The binder covered a mostly helical surface of a CdiI immunity protein domain-containing protein from Actinomycetes. This surface included nonpolar side chains near the target's N-terminus, a tyrosine and a methionine, and a number of charged residues, among them several arginines. The binder was a helical minibinder of 93 residues that met it mainly through helices 3, 4 and 5 and the loops between them.

The target sequence, which may be one domain of the protein: MEVPEILRARASQPAPPALEQVRSFLRGYIADSDGLDEVRTELTRMAEINRETVRRKAVAIETLLADPPPPGTLAPMVAVDGNWVLDDETSDAAAAAWLADLASLIREVLDSTDR

The starting binder sequence: MKTIDEIVEEAFEEAKKNPKVKELAEEQGEEFEKALKELMKKALKRYGKDLTLNEIEAKAEQFVAKQPINPEEAIFLVAEALLVAKLKYEKNQ

All structures and effects on binding described here were predicted by a model, and none was measured in the laboratory. Each variant carried one mutation in the binder and was compared with its parent, the best design up to that point.

## Variant 1: E61->F

The mutation E61->F, in helix 4, was disfavored by the calculation. In the parent, this glutamate formed hydrogen bonds to target Y29 and T53, lay against Y29 and M46, and made a salt bridge with K57. With phenylalanine, the model could not place the binder reliably. An aromatic ring cannot replace those polar bonds, which probably explains the loss. The starting design remained the parent.

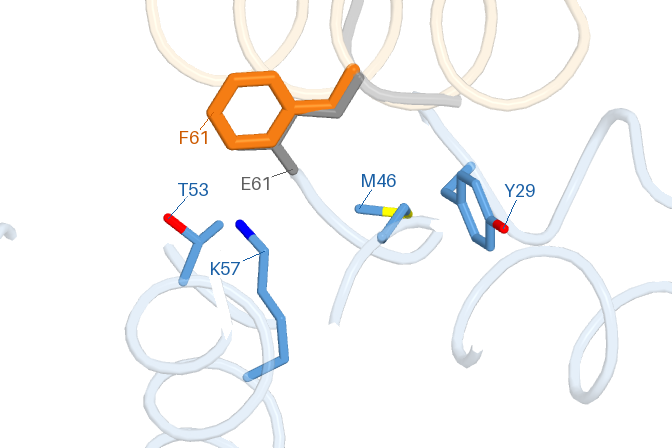
E61->F with target Y29, M46, T53 and K57, showing the old side chain in gray, the new one in orange and target residues in blue. These views use one predicted model apiece and draw its polar contacts as dashes; the discussion ignores those that don't recur across predictions.

## Variant 2: Q62->Y

Computed binding went up with Q62->Y, at the next position in helix 4. The glutamine had touched target Y29 and E42, hydrogen bonding to E42 and to the backbone of Y29. Tyrosine gave up those bonds but stayed against both residues, and it reached target E38 with a new hydrogen bond. Elsewhere, binder N54 gained a hydrogen bond to target E20, while some contact with target S24, D32 and R45 was lost.

Tyrosine may suit this site because its ring covers surface while its hydroxyl reaches a carboxylate. This variant became the parent.

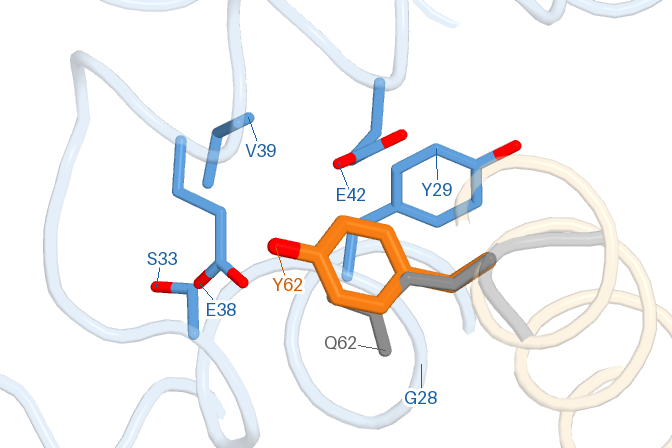
Q62->Y among target G28, Y29, S33, E38, V39 and E42.

## Variant 3: F76->W

In helix 5, F76->W scored about level with the parent. Both rings rested against target P4, L7 and R8. The larger indole found no additional partner, suggesting that phenylalanine already covered what this patch offered, and F76 was kept.

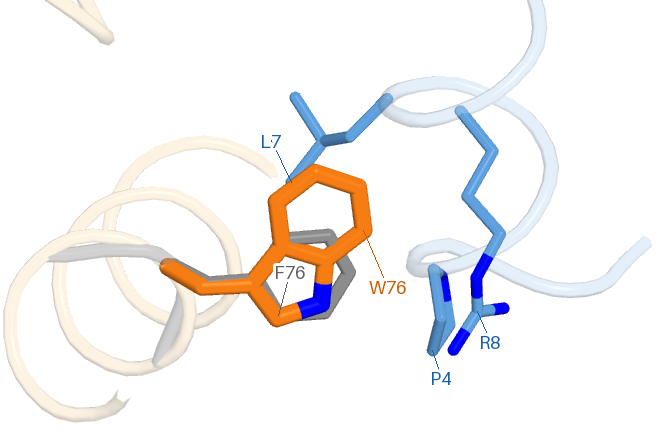
F76->W beside target P4, L7 and R8.

## Variant 4: E61->F alongside Y62

E61->F, now made in the parent carrying Y62, scored far below that parent. The glutamate had still been bonded to target Y29, T53 and K57 and in contact with M46, and replacing it again left the binder without a dependable placement. The neighboring tyrosine evidently did not compensate for the missing polar network, so E61 stayed.

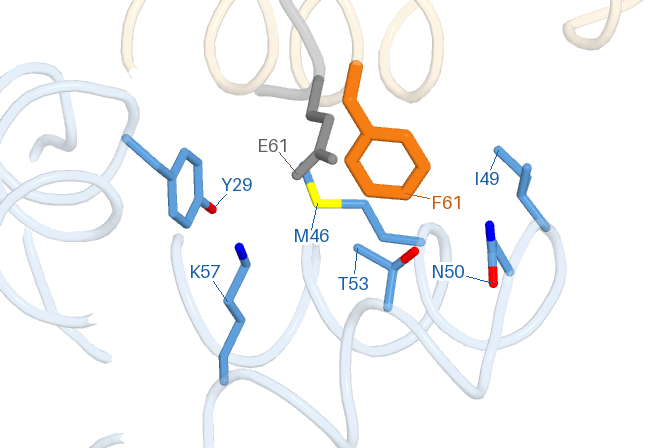
E61->F with target Y29, M46, I49, N50, T53 and K57.

## Variant 5: E14->L

Computed binding was essentially unchanged by E14->L in helix 1. The glutamate only grazed target M1, and leucine made no consistent contact with the target. Even a switch from charged to nonpolar seemed to matter little at the margin of the interface. The mutation was not retained.

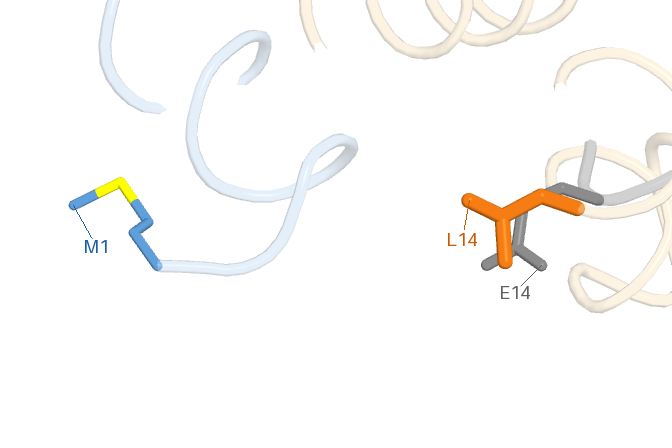
E14->L with target M1.

## Variant 6: N54->W

The calculation neither favored nor disfavored N54->W, near the start of helix 4. Asparagine had hydrogen bonded to target R10 and E20. Tryptophan lost those bonds but lay against target R10 and P16, while binder Y62 picked up contact with target D32. Added surface contact may have offset the lost polar bonds, and the parent stayed as it was.

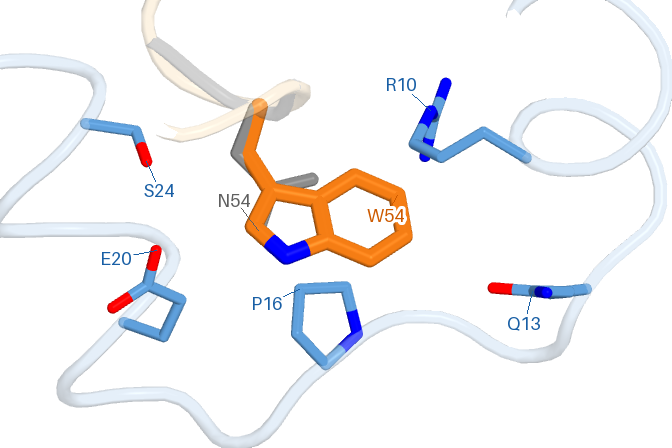
N54->W among target R10, Q13, P16, E20 and S24.

## Variant 7: N54->D

At the same position, N54->D scored about the same as the parent. Aspartate traded the hydrogen bonds to target R10 and E20 for a salt bridge with R10, and the backbone of binder Q67 gained a hydrogen bond to target R45. A negative charge complements an arginine but is a poor partner for a glutamate, so the effects may have cancelled. N54 was kept.

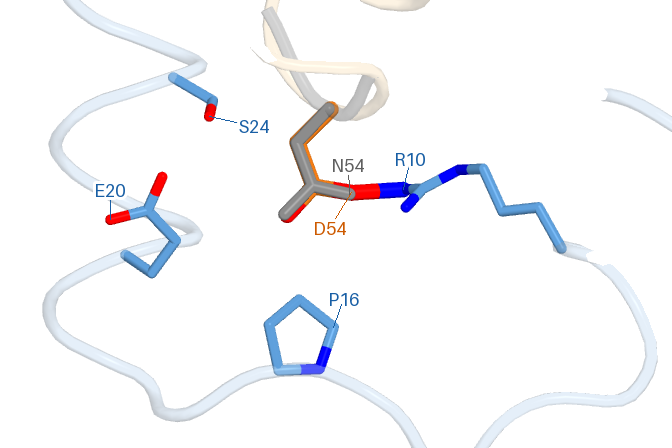
N54->D with target R10, P16, E20 and S24.

## Variant 8: L87->G

With L87->G in helix 5, computed binding went down. The leucine had only brushed target V3, and glycine had no lasting contact. The losses, however, spread along the helix: binder V84 came away from target V3, and binder F76 from target P4 and R8.

Glycine tends to destabilize helices, so L87 may have helped hold helix 5 in position despite making little contact itself. The leucine was retained.

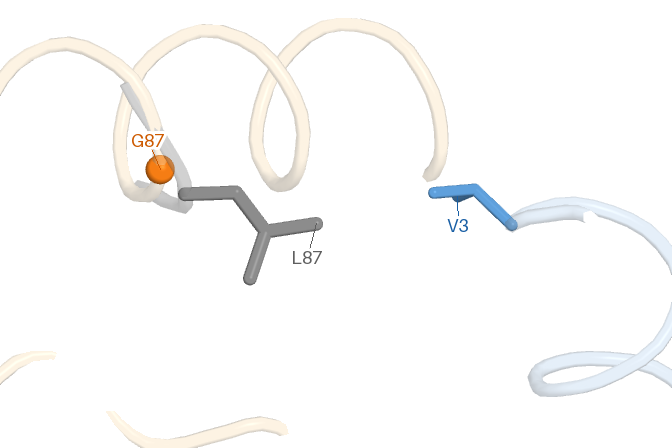
L87->G near target V3.

## Variant 9: E80->L

E80->L, also in helix 5, scored below the parent. The glutamate had sat against target V3 and P4, whereas leucine touched target L7 instead. Binder E55 and Y62 gained contact with target S24 and D32, respectively, without making up the difference. Leucine might seem a natural match for a nonpolar patch, but covering V3 and P4 perhaps mattered more than hydrophobicity. E80 stayed.

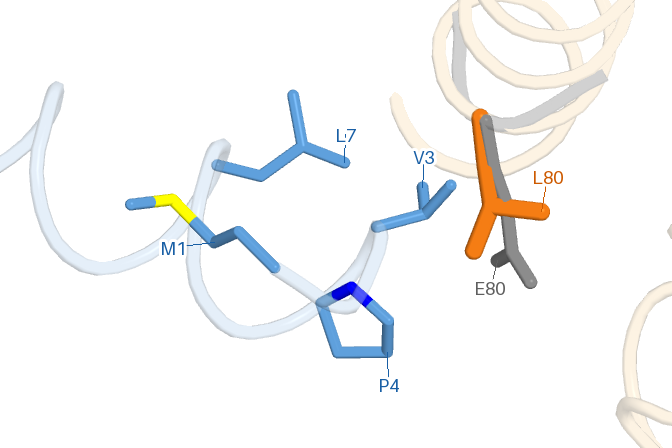
E80->L with target M1, V3, P4 and L7.

## Variant 10: E61->D

The calculation strongly disfavored E61->D in helix 4. The parent's glutamate linked target Y29, T53 and K57, but with aspartate no trustworthy bound arrangement emerged. Aspartate keeps the charge and is just one methylene shorter. Together with the phenylalanine variants, this suggested that the site needed a carboxylate held at the full reach of glutamate. The parent was unchanged.

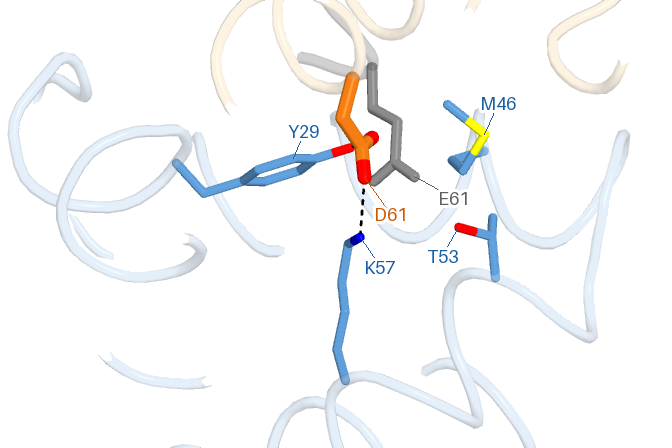
E61->D among target Y29, M46, T53 and K57.

## Variant 11: N54->R

Computed binding fell with N54->R in helix 4. Arginine lost the hydrogen bonds to target R10 and E20 and brought its positive charge close to R10, although it touched target P16 and S24. Binder E55 also gained contact with target S24, and the binder Q67 backbone bonded to target R45.

Because tryptophan and aspartate had both been tolerated here, charge repulsion was a likelier cause than bulk or the missing hydrogen bonds. The mutation was dropped.

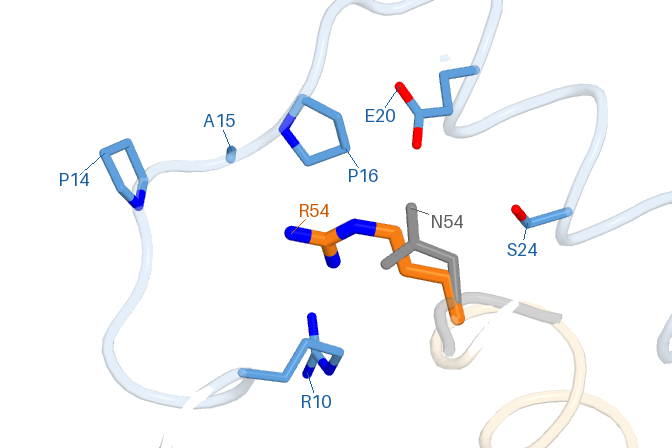
N54->R with target R10, P14, A15, P16, E20 and S24.

## Variant 12: P71->S

P71->S, in the loop leading into helix 5, scored far above the parent. Proline had rested on target I49, which serine hardly reached. The new contacts came from its neighbor, binder E72, which settled against target I49 and N50 and hydrogen bonded to N50. Binder R46 lost its contact with target N83.

Proline restricts the backbone, so replacing it may have let the start of helix 5 fit the target more closely. This variant, carrying Y62 and S71, became the parent.

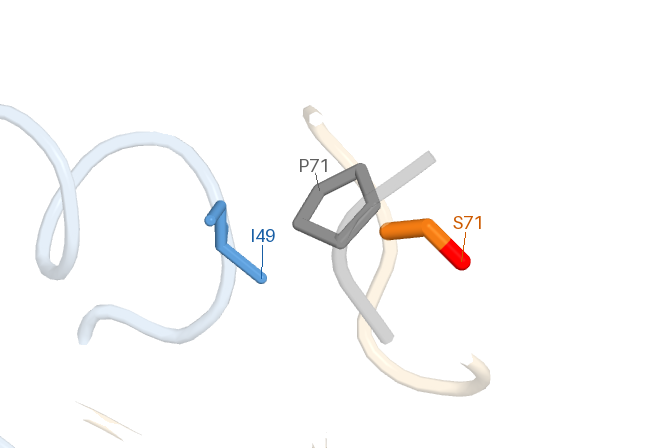
P71->S beside target I49.

## Variant 13: E55->D

The mutation E55->D in helix 4 was favored by the calculation. Aspartate preserved the glutamate's contact and salt bridge with target R27, and it added hydrogen bonds to target S24 through both side chain and backbone. The binder D50 backbone bonded to target R27, binder Y62 met target G28, and binder N70 met target I49. In exchange, binder L53 and A58 lost contact with target I6 and Y29, respectively, and binder E61 lost its hydrogen bond to target T53.

The shorter acid probably let this end of the helix sit closer to target S24. The same shortening had been costly at position 61, so the preferred length depended on the site. D55 joined Y62 and S71 in the new parent.

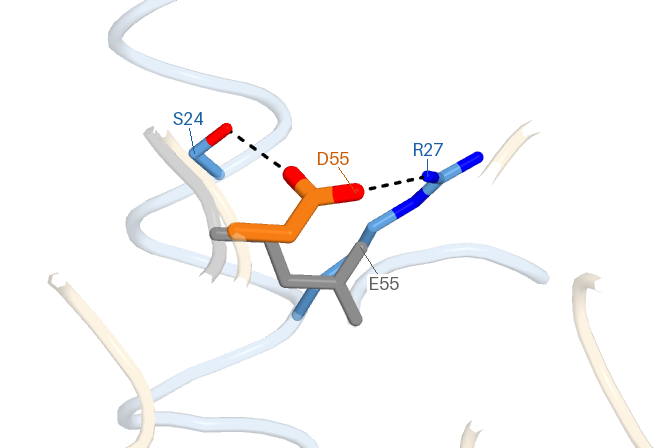
E55->D with target S24 and R27.

## Variant 14: Y47->F

Computed binding held steady with Y47->F in helix 3. Either ring leaned on target R27, and the tyrosine hydroxyl had made no hydrogen bond to the target. The ring alone therefore appeared sufficient for this contact. The parent kept Y47.

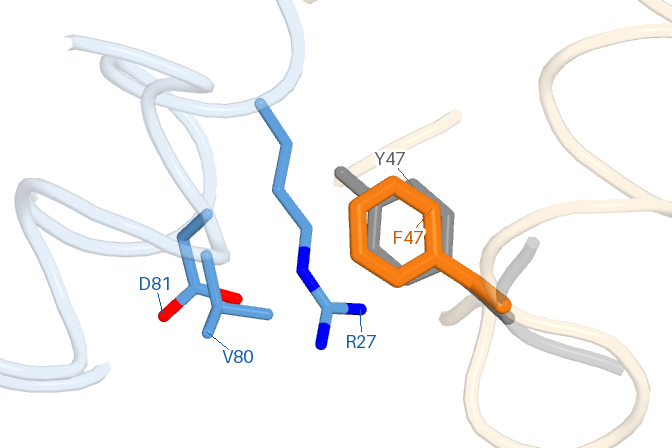
Y47->F near target R27, V80 and D81.

## Variant 15: N70->K

N70->K, in the loop between helices 4 and 5, scored on a par with the parent. Lysine maintained the contact with target I49 and also touched target R45, placing two positive charges close together. The backbones of binder A65 and Q67 lost their hydrogen bonds to that arginine. The contacts did not clearly explain why these changes cost so little. The mutation was not carried forward.

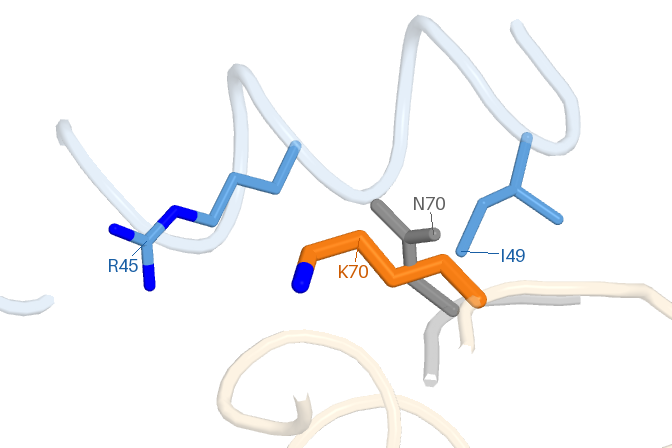
N70->K beside target R45 and I49.

## Variant 16: T52->I

The calculation was indifferent to T52->I, in the loop before helix 4. Threonine had only skimmed target E20 and S24, while isoleucine made fuller contact with E20. Binder K42 gained a salt bridge with target D32, and binder L53 regained contact with target I6. These additions brought no clear benefit, perhaps because a nonpolar group gains little beside a carboxylate. T52 remained.

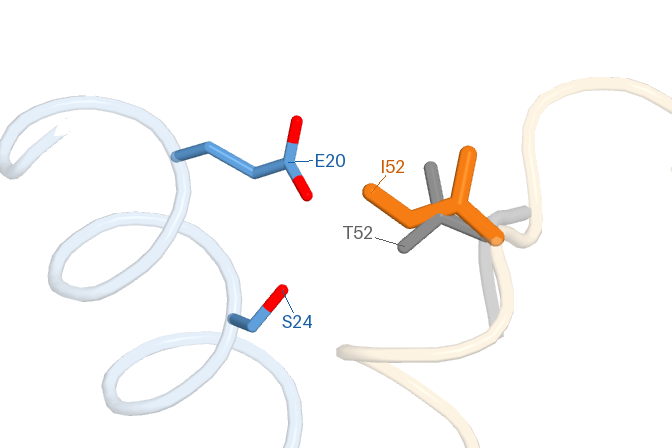
T52->I with target E20 and S24.

## Variant 17: E57->G

E57->G, in helix 4, left computed binding about where it was. The glutamate had lain against target R10 and formed a salt bridge with it, whereas glycine made no persistent contact. Surface salt bridges compete with water and often contribute little, which may have been the case here. The mutation was not adopted.

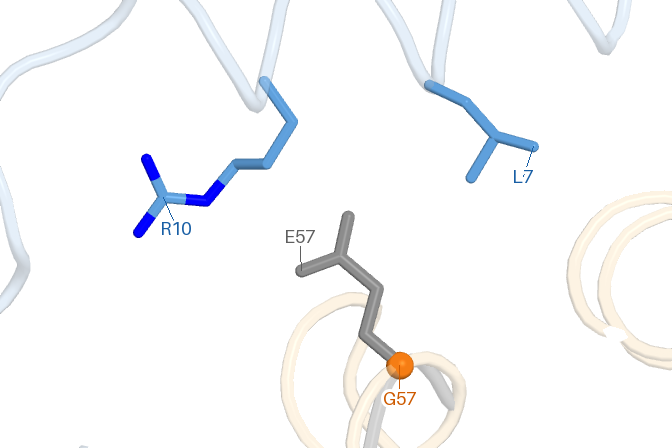
E57->G near target L7 and R10.

## The resulting design

The best design overall was variant 13, which combined Q62->Y, P71->S and E55->D. It scored far above the starting design, and its interface was predicted with confidence.

Its sequence: MKTIDEIVEEAFEEAKKNPKVKELAEEQGEEFEKALKELMKKALKRYGKDLTLNDIEAKAEYFVAKQPINSEEAIFLVAEALLVAKLKYEKNQ

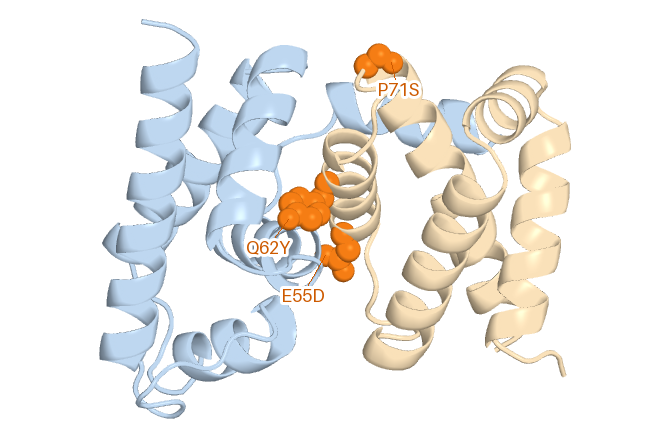
The whole final complex, with the target in pale blue, the binder in pale orange and the side chains of binder D55, Y62 and S71 as orange spheres.

On helix 4, the predictions favored polar side chains of matched length: glutamate at 61 facing target Y29 and K57, aspartate at 55 facing target S24 and R27, and tyrosine at 62 lying on target Y29 and bonding to E38. In the following loop they strongly preferred serine to proline at 71, with binder E72 engaging target I49 and N50.

On helix 5, the favored designs covered the target's N-terminal patch around V3, P4 and L7 with an aromatic ring at 76 and glutamate at 80, apparently supported by leucine at 87. Binder R46, K59, I75, L83 and V84 also contacted the target, but their importance was not tested.

The predictions argued against shortening the acid at 61 or making it aromatic, and against arginine at 54 beside target R10, leucine at 80 and glycine at 87. They were largely indifferent to the mutations tried at 14, 47, 52, 57 and 70, and to a larger ring at 76. Neither adding nor removing a salt bridge to target R10 made much difference, so computed binding appeared to depend more on reach and backbone fit than on pairing every available charge.